# Self-Test: What Does This SinR Family Protein Want from an Antibody?

The target is a SinR family protein from Cystobacterineae, and the sequence shown may be one domain of it: MFYVTYDLRAPGKNYESLWGRLAALGAKRVLESVWAVSVTGTATDVYNHLVPYIDNNDRLLVVNSADSTWTGRTVLADPRTV

The starting antibody, with VH and VL each numbered sequentially from its own first residue: VH: EVQLQESGPSLVKPSQTLSLTCSVTGDSISDDDISWIRKFPGNKLEYMGYINVFGQTNYHPSLKSRISITRDTSKNQHYLQLSSVTTEDTATYYCANFDGEYWGEGTLVTVSA VL: DIVLTQSPATLSVTPGDSVSLSCRASQSIERLLHWYQQKSHESPRLLIKYASQRFSGIPSRFSGSGSGTDFTLSINSVETEDFGMYFCQQVFEAPFTFGGGTKLEIK

The predicted pose of the binder on its target:
């Protein structure tokens, strides 16, 4: 399981294509800028799949959660449901 | 540039398995998500499912027990199998990339005794 | 499943008229909605991505608006080539369902 997090830094740019791509991976939004996704592959594979959908000055981080443990407060969705 | 083409039999008997191939040609084509969509008589579209670039599938719940979507990335081909068909599965079947930018021409499959 | 309800089912117009087609979702889908045109004997053609982003090569008389649950496709000054079926599709959550369609026909 991976966590995908970003800082979107292009004011006025529409990022719906990024969010649509995440939906196509079966990802669930955990925080406004954090998604959980379960795919076979590496963090680099997930990163490379998503990077075309962000702007040059945006920030993108993908983290592999090897044991699926998490803790949180007031999250939008349980990341384990992916 | 990117072209998709469905192929397979146009007539299938009830209780058999419908099998279709989507062939993908053109530039940079090996790594796109492919969806299968069918159009029933009466102009109703049904999203059947997809296979993503990671090889994961997601199926419409009403089809989940009967559908299989697979791919062979070395051949740039994607496959749809729908088992235990009835006359209600008569439709035009399309493959498309996930974003809907490229669609195949569609192939009419008739399920008839 | 997220249900998309398109209205009207049929819209009869004269070339030159301006029209609006409605798509309503059973829950919020944010802006994750696509619009397609399908003419007789053709495959669907993508018109609008993500509620309002016109796809490459689509004439400027087509525009989309809305967010949440209510979405509109507008055609300013309908041309004879525009007659056919129009479908919305949500891409918010699988299964990525389609609306029932609106038929745009000549009066």
């Amino acid at each position: 399981m991976f966590y995908v997090t970003y800082d979107l830094r292009a004011p006025g740019k529409n990022y719906e294509s990024l969010w649509g791509r995440l939906a196509a991976l079966g990802a669930k939004r955990v925080l406004e800028s954090v998604w959980a996704v379960s795919v076979t592959g590496t963090a680099t594979d997930v990163y490379n799949h998503l990077v075309p959908y962000i702007d040059n000055n945006d920030r993108l981080l993908v983290v592999n959660s090897a044991d699926s443990t998490w803790t949180g407060r007031t999250v939008l969705a349980d990341p384990r449901t992916v | 540039e990117v072209q998709l083409q469905e192929s397979g039999p146009s007539l299938v008997k009830p209780s058999q398995t419908l099998s279709l191939t989507c062939s993908v040609t053109g530039d940079s084509i090996s790594d796109d998500d492919i969806s299968w969509i069918r159009k029933f008589p009466g102009n109703k579209l049904e999203y059947m499912g997809y296979i993503n670039v990671f090889g994961q599938t997601n199926y419409h719940p009403s089809l989940k027990s009967r559908i299989s979507i697979t791919r062979d990335t070395s051949k740039n081909q994607h496959y749809l199998q729908l088992s235990s068909v009835t006359t209600e599965d008569t439709a035009t079947y399309y493959c498309a990339n996930f974003d809907g930018e490229y669609w195949g021409e569609g192939t009419l499959v008739t399920v008839s005794a | 499943d997220i249900v998309l309800t398109q209205s009207p089912a049929t819209l009869s117009v004269t070339p030159g008229d301006s029209v609006s087609l409605s798509c309503r979702a059973s829950q919020s889908i944010e802006r994750l909605l696509h619009w397609y045109q399908q003419k007789s004997h053709e495959s669907p053609r993508l018109l609008i991505k993500y509620a309002s982003q016109r796809f490459s090569g689509i004439p400027s008389r087509f525009s989309g608006s809305g967010s949440g649950t209510d979405f509109t496709l507008s055609i300013n000054s309908v041309e004879t080539e525009d007659f056919g079926m129009y479908f919305c599709q949500q891409v918010f959550e699988a299964p990525f369902t389609f609306g029932g369609g609106t038929k745009l026909e000549i009066k």

Every structure and every binding outcome here is a computational prediction; nothing was measured in an experiment.

## 1. VL, L to H at position 32

You are working through a panel of designs. Does the replacement L to H at position 32 of VL, in the first CDR, make the binder stick better to the target?

Result: No, it is predicted to make binding far worse, so the baseline stays as it is. In the baseline, L32 lies against the target's E16. In the candidate, the model finds no reliable placement for H32. A likely reason is that histidine is more polar than leucine and gives up some of its greasy contact surface.

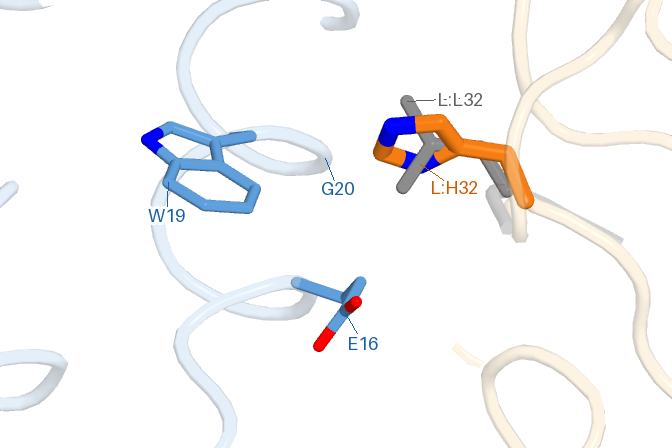
Close-up of L to H at position 32 of VL, with the old side chain in gray, the new one in orange and the target's E16, W19 and G20 in blue. These views use one predicted model apiece and draw its polar contacts as dashes; the description keeps to bonds found in a majority of the models.

## 2. VL, F to Y at position 92

Is the replacement F to Y at position 92 of VL, in the third CDR, likely to strengthen binding?

Result: No, it is probably neutral, and the baseline is kept. F92 only grazes the target's A23, and Y92 does the same. The two side chains share an aromatic ring and differ by one hydroxyl, which probably matters little at a spot with so little contact.

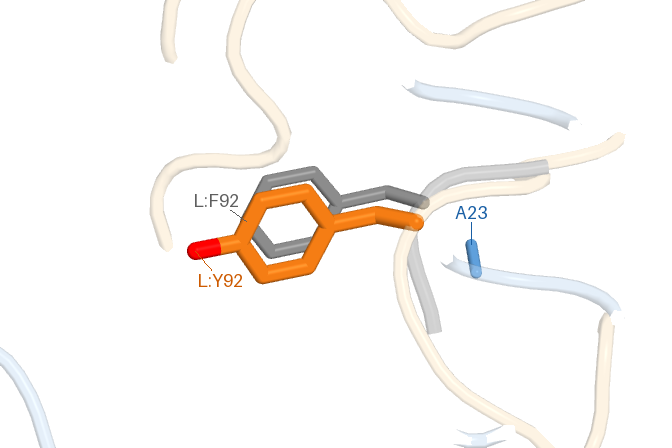
Close-up of F to Y at position 92 of VL, with the target's A23.

## 3. VH, F to Y at position 98

Is the interaction with the target likely to be reinforced by F to Y at position 98 of VH, in the third CDR?

Result: No, it is likely left about as it is, and the baseline does not change. F98 sits against the target's A24. Y98 keeps that contact, touches G20 as well, and its side chain hydrogen-bonds to the backbone of G20. VL F96 also reaches A24. These look like gains, yet the predicted binding does not move, and the contacts do not say why.

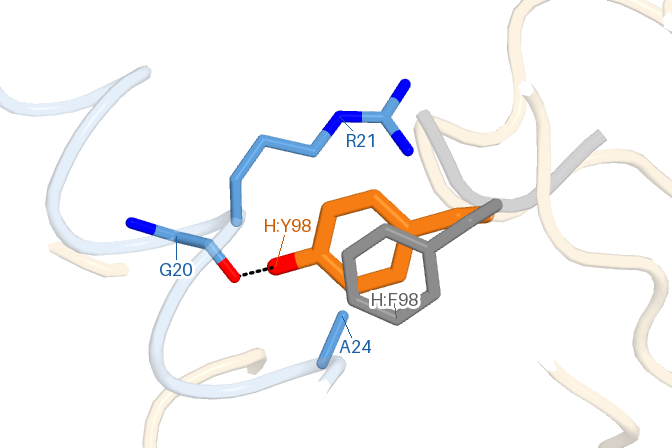
Close-up of F to Y at position 98 of VH, with the target's G20, R21 and A24.

## 4. VH, D to W at position 99, with VL, Y to T at position 50

Is the variant with both D to W at position 99 of VH (third CDR) and Y to T at position 50 of VL (second CDR) predicted to be the better binder here?

Result: No, it is predicted to be far worse, and the baseline stands. D99 forms a salt bridge, a pairing of opposite charges, with the target's R21, while VL Y50 rests on E16 and S17. Neither W99 nor T50 is placed reliably. Tryptophan has no negative charge to offer R21, and threonine is much smaller than tyrosine, so either loss could contribute. Made together, the replacements cannot be judged separately.

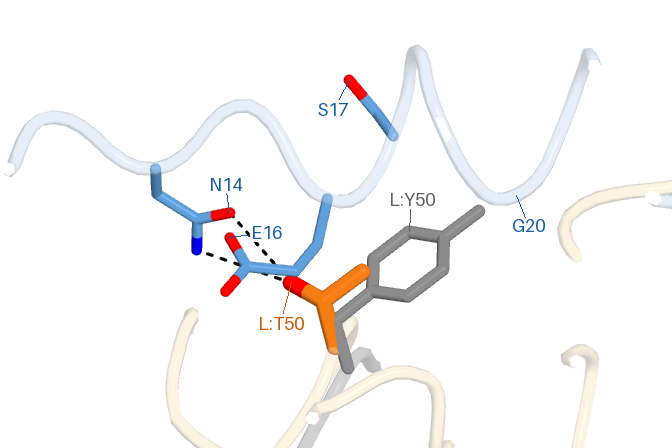
Close-up of Y to T at position 50 of VL, with the target's N14, E16, S17 and G20.

## 5. VL, F to L at position 96

Does F to L at position 96 of VL, in the third CDR, improve binding, or is it a liability?

Result: It is predicted to be a liability, with binding plainly worse, and the baseline is retained. F96 sits against the target's A23, whereas L96 holds no steady contact with the target. Leucine is still greasy, so the loss probably comes from its smaller size and missing aromatic ring.

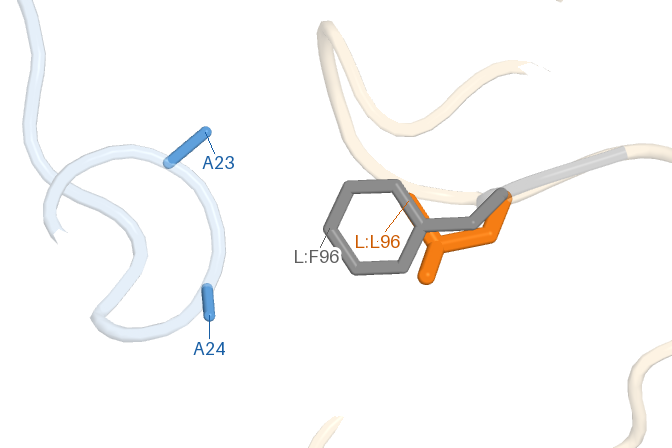
Close-up of F to L at position 96 of VL, with the target's A23 and A24.

## 6. VH, F to T at position 54

Next in the panel, does F to T at position 54 of VH, in the second CDR, make the binder stick better to the target?

Result: No, binding is predicted to become far worse, and the baseline remains in place. F54 touches five target residues: L25, V39, D45, V46 and H49. T54 cannot be placed with any confidence. Threonine is small and partly polar, so it probably cannot cover the largely greasy surface that phenylalanine fills.

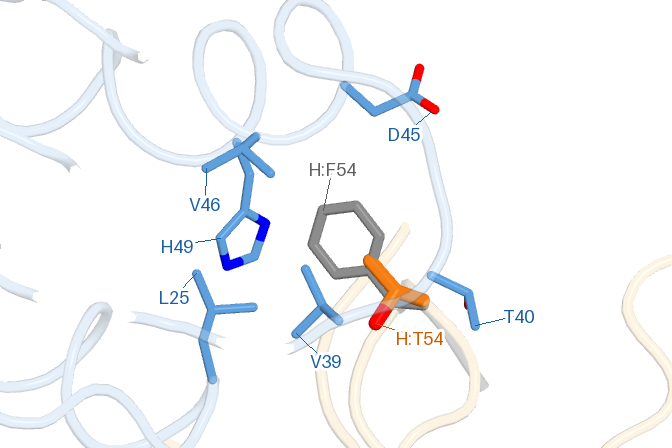
Close-up of F to T at position 54 of VH, with the target's L25, V39, T40, D45, V46 and H49.

## 7. VL, Y to H at position 50

Is Y to H at position 50 of VL, in the second CDR, likely to strengthen binding?

Result: No, it probably weakens it by a large margin, so the baseline is unchanged. VL Y50 lies on the target's E16 and S17, and H50 has no dependable position in the model. Here the replacement is made alone, so the predicted loss belongs to this position. Histidine keeps an aromatic ring but is smaller than tyrosine, which suggests that the size of the side chain matters too.

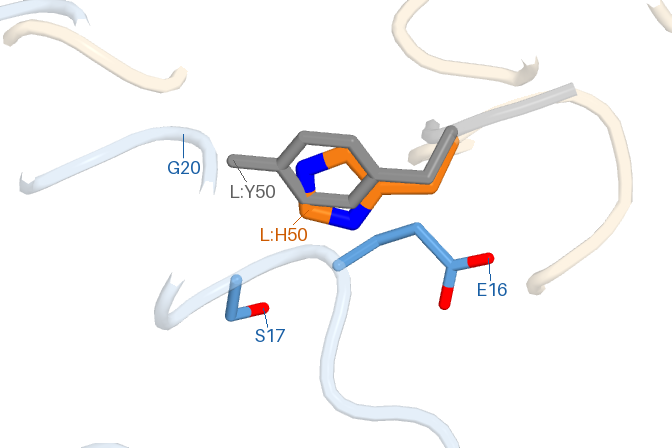
Close-up of Y to H at position 50 of VL, with the target's E16, S17 and G20.

## 8. VH, Q to A at position 56

Is the interaction with the target likely to be reinforced by Q to A at position 56 of VH, in the second CDR?

Result: No, it is likely left about as it is, and the baseline carries on. The side chain of Q56 hydrogen-bonds to the backbone of the target's S38 and rests on V39. A56 keeps no steady contact. Losing both at no predicted cost suggests that they contribute little in this design, perhaps because a polar side chain gains little beside greasy V39.

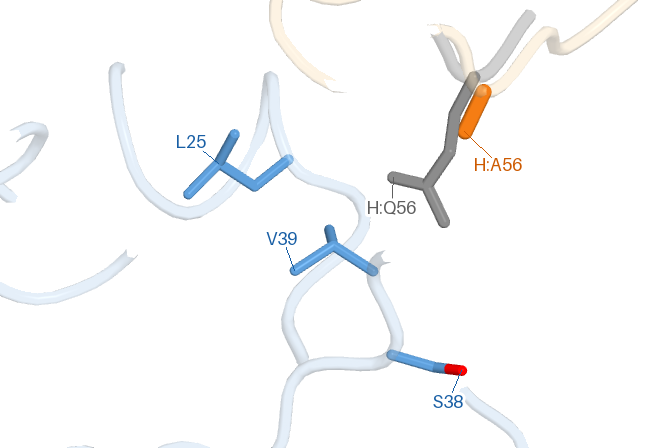
Close-up of Q to A at position 56 of VH, with the target's L25, S38 and V39.

## 9. VL, Y to R at position 50 and Q to T at position 53

Is the variant with Y to R at position 50 and Q to T at position 53, both in the second CDR of VL, predicted to be the better binder here?

Result: No, it is predicted to be far worse, and the baseline holds. VL Y50 sits on the target's E16 and S17, while Q53 only brushes N14 and E16. Neither R50 nor T53 settles reliably. Arginine's positive charge might have been expected to suit negative E16, but it probably does not make up for the lost aromatic ring. The pair was tested together, so the share of each is unknown.

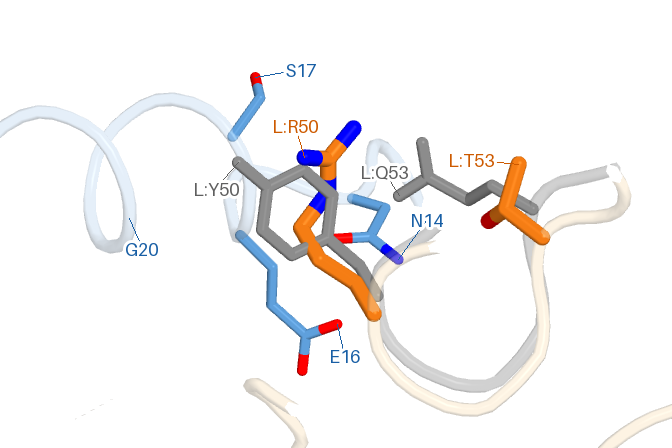
Close-up of Y to R at position 50 and Q to T at position 53 of VL, with the target's N14, E16, S17 and G20.

## 10. VH, F to L at position 98

Does F to L at position 98 of VH, in the third CDR, improve binding, or is it a liability?

Result: It is predicted to improve binding, and this candidate becomes the new baseline. L98 still sits against the target's A24, as F98 does. Elsewhere, the side chain of VH N52 now hydrogen-bonds to the backbone of A24, while VH Y50 loses its contact with A24 and VL F96 loses A23. With contacts both gained and lost, the list does not explain the improvement. Leucine's smaller bulk may simply fit better.

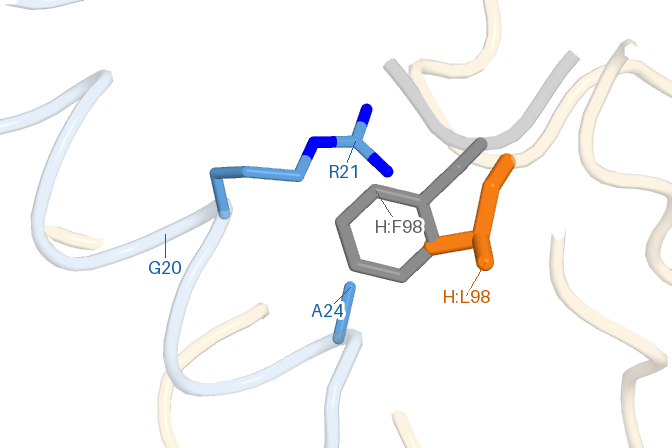
Close-up of F to L at position 98 of VH, with the target's G20, R21 and A24.

## 11. VH, N to F at position 52 and N to M at position 58

With L98 in the baseline, does the pair N to F at position 52 and N to M at position 58, both in the second CDR of VH, make the binder stick better to the target?

Result: Yes, it is predicted to improve binding, and the candidate is carried forward as the baseline. N52 hydrogen-bonds to the backbone of the target's A24. F52 gives that up and instead covers A24, L25 and H49. N58 has no steady contact, and M58 only skims A24, L25 and G26. VH Y50 regains A24, and Q56 trades its hydrogen bond at S38 for two at T40, but F54 loses V39 and H49. A large greasy ring probably suits A24 and L25 better than a polar amide does, although the two replacements are not separated.

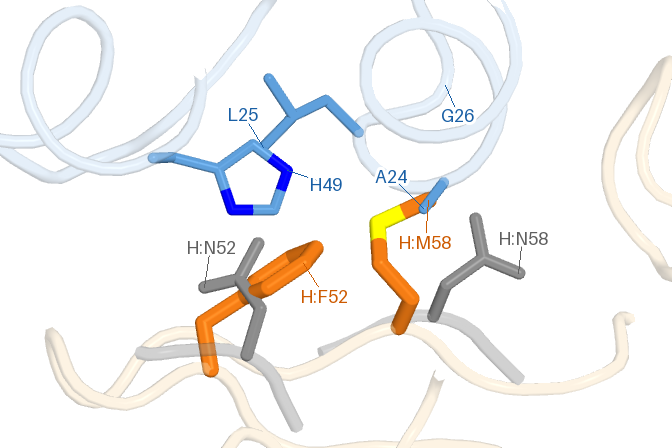
Close-up of N to F at position 52 and N to M at position 58 of VH, with the old binder laid onto the new pose and the target's A24, L25, G26 and H49.

## 12. VL, A to V at position 94

Is A to V at position 94 of VL, in the third CDR, likely to strengthen binding?

Result: No, it is probably neutral, and the baseline is not replaced. A94 makes only slight contact with the target's A23. V94 is a little larger and reaches A23, A24 and G26, but just as lightly. Such faint contacts probably add too little to change the prediction.

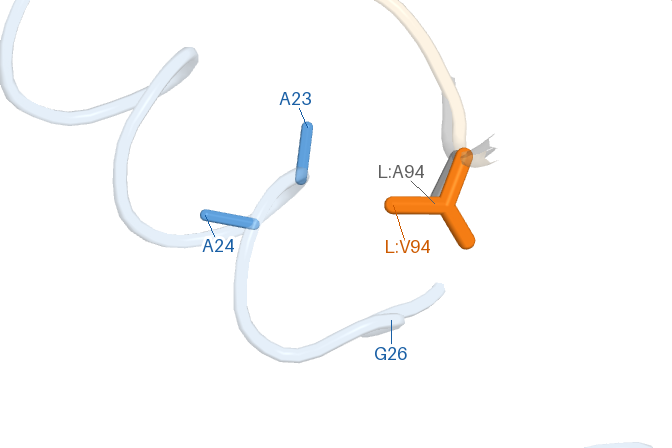
Close-up of A to V at position 94 of VL, with the target's A23, A24 and G26.

## 13. VH, D to S at position 33

Is the interaction with the target likely to be reinforced by D to S at position 33 of VH, in the first CDR?

Result: No, it is likely to be undermined severely, and the baseline stays. D33 forms a salt bridge with the target's R21, while S33 has only a glancing contact there. Some contacts appear elsewhere: F54 with H49, L98 with A24, and a salt bridge from VL E30 to R29. They do not rescue the predicted binding. Serine is uncharged, so losing the attraction to R21 is the likely reason.

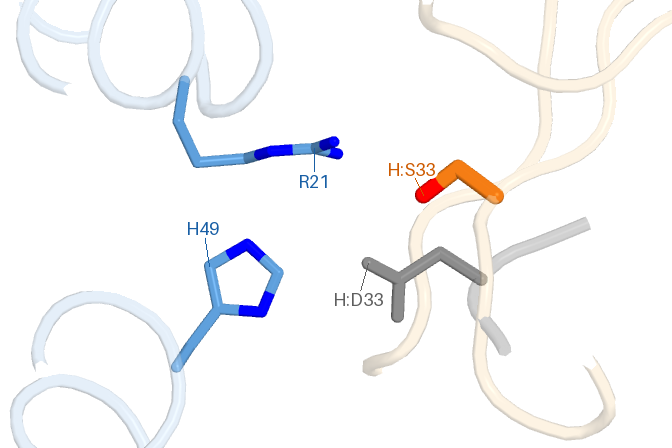
Close-up of D to S at position 33 of VH, with the target's R21 and H49.

## 14. VH, Q to A at position 56

The baseline now carries F52, M58 and L98 in VH. Is the Q to A variant at position 56 of VH, in the second CDR, predicted to be the better binder here?

Result: Yes, it is predicted to be better, and the candidate becomes the baseline. Q56 rests on the target's V39 and hydrogen-bonds to T40, both to its backbone and to its side chain. A56 drops those hydrogen bonds and sits against T40, while F54 regains V39 and H49. The smaller, nonpolar side chain may leave F54 better placed. The same replacement made no clear difference in the starting design, so its value seems to depend on its surroundings.

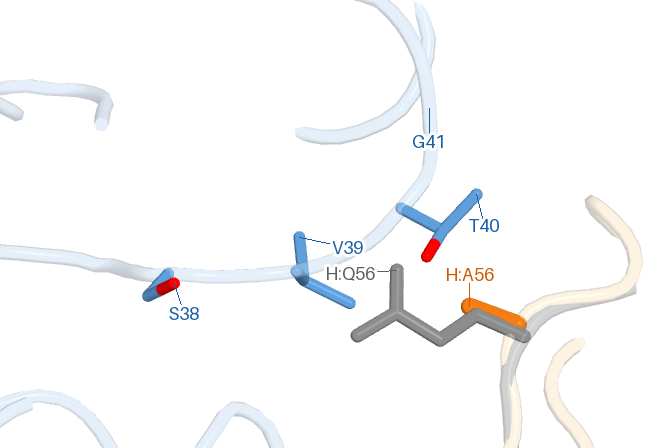
Close-up of Q to A at position 56 of VH, with the target's S38, V39, T40 and G41.

## 15. VH, A to N at position 56

Does A to N at position 56 of VH, in the second CDR, improve binding, or is it a liability?

Result: It is predicted to be a serious liability, with binding far worse, and the baseline keeps A56. A56 sits against the target's T40, whereas N56 lies on V39 instead. A polar amide is probably a poor partner for greasy V39, but one exchanged contact does not account for so large a predicted drop.

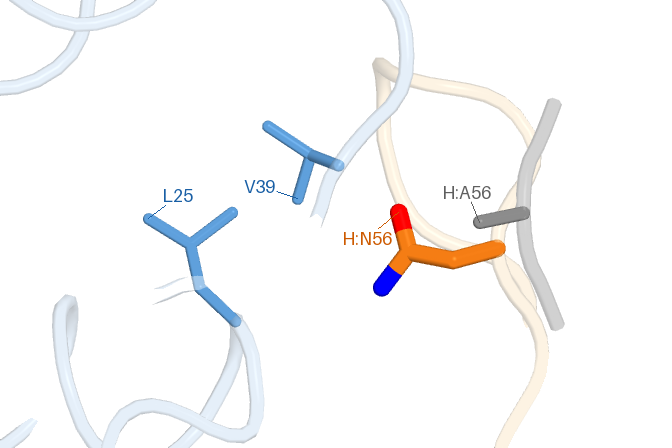
Close-up of A to N at position 56 of VH, with the old binder laid onto the new pose and the target's L25 and V39.

## 16. VH, F to P at position 54 and M to R at position 58

Does the pair F to P at position 54 and M to R at position 58, both in the second CDR of VH, make the binder stick better to the target?

Result: No, it is predicted to make binding far worse, and the baseline stands. F54 touches the target's V39, D45 and H49, and P54 keeps only D45. M58 merely skims A24, L25 and G26, while the side chain of R58 gains hydrogen bonds to the backbones of L25 and S38. F52 also loses A24, and A56 loses T40. The new hydrogen bonds probably do not repay the lost greasy contact, though the effects of the two replacements remain entangled.

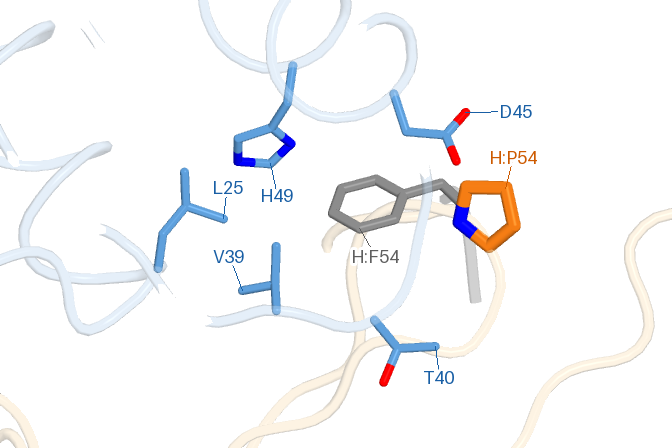
Close-up of F to P at position 54 of VH, with the target's L25, V39, T40, D45 and H49.

## 17. VH, F to L at position 52 and L to F at position 98

Is the pair F to L at position 52 (second CDR) and L to F at position 98 (third CDR), both in VH, likely to strengthen binding?

Result: No, it probably weakens it greatly, and the baseline is kept. F52 covers the target's A24, L25 and H49, while L52 holds only H49. L98 sits against R21, and F98 touches both R21 and A24. VL L32 gains G20, but A56 loses T40. The smaller side chain at position 52 probably covers less of the surface, but the test cannot say which replacement does more harm.

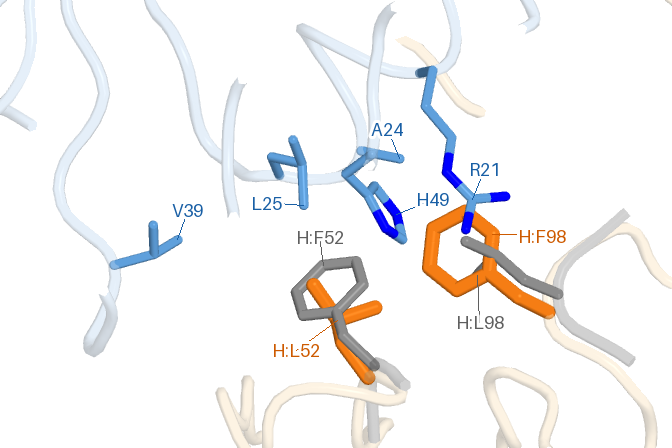
Close-up of F to L at position 52 and L to F at position 98 of VH, with the target's R21, A24, L25, V39 and H49.

## 18. VL, Y to Q at position 50 and F to L at position 92

Is the interaction with the target likely to be reinforced by Y to Q at position 50 (second CDR) and F to L at position 92 (third CDR), both in VL?

Result: No, it is likely to be undermined, with binding predicted to be plainly worse, and the baseline remains. VL Y50 rests on the target's E16 and S17, and Q50 keeps only E16. Position 92 grazes A23 before and after. Elsewhere, VH L98 loses R21 and VL L32 loses W19. Glutamine has no aromatic ring, which may explain part of the loss, but the pair leaves the shares unresolved.

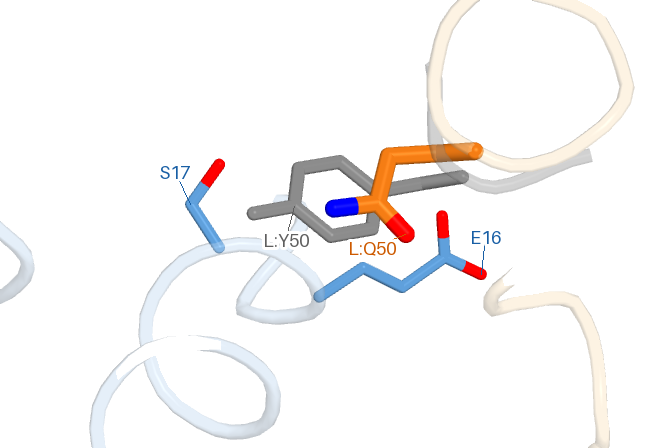
Close-up of Y to Q at position 50 of VL, with the target's E16 and S17.

## The overall best design

The best design is the baseline adopted with A56. It differs from the start only in VH, by F52, A56, M58 and L98, and is predicted to bind far better than the starting antibody: VH: EVQLQESGPSLVKPSQTLSLTCSVTGDSISDDDISWIRKFPGNKLEYMGYIFVFGATMYHPSLKSRISITRDTSKNQHYLQLSSVTTEDTATYYCANLDGEYWGEGTLVTVSA VL: DIVLTQSPATLSVTPGDSVSLSCRASQSIERLLHWYQQKSHESPRLLIKYASQRFSGIPSRFSGSGSGTDFTLSINSVETEDFGMYFCQQVFEAPFTFGGGTKLEIK

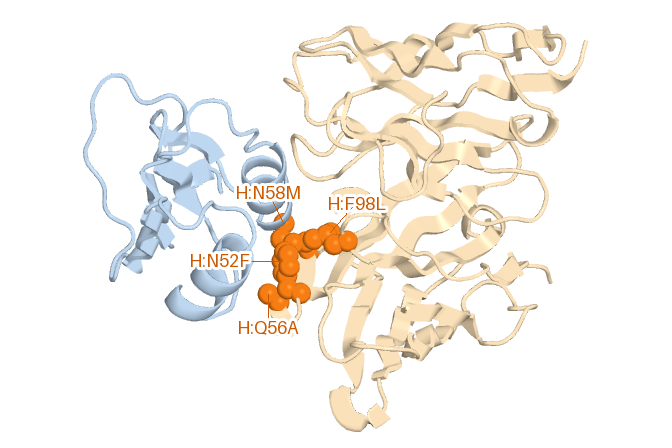
The whole final complex, with the target in pale blue, the binder in pale orange and the side chains that differ from the start as orange spheres.

## What this target wants from a binder

The predictions favor negative charge facing the target's R21. VH D33 supplies it, and its replacement by serine, tested alone, is costly. VH D99 makes the same kind of salt bridge, but it was only tested alongside another replacement, so its own weight is less certain.

They also favor broad, greasy side chains from the second CDR of VH against the surface around A24, L25, V39 and H49. Phenylalanine at position 54 is the clearest case, since threonine alone is far worse there. Phenylalanine at position 52 also looks valuable, though it was only ever tested in pairs. Next to them, position 56 favors small, nonpolar alanine once F52, M58 and L98 are present, and asparagine is best avoided. At position 98, leucine improves on phenylalanine in the starting design, while tyrosine brings no clear change. The role of position 58 remains unresolved.

On the VL side, the predictions favor tyrosine at position 50, against E16 and S17. Every design that replaces it does worse, although only histidine was tested alone. Leucine suits position 32 better than histidine, and phenylalanine suits position 96 better than leucine. Positions 92 and 94 touch the target only lightly and tolerate the single replacements tried, so they offer little leverage.

The broader lesson is to protect the charged pairs and the large greasy or aromatic contacts first. An added hydrogen bond is not a reliable sign of better predicted binding here, and a replacement that does nothing in one design may help in another.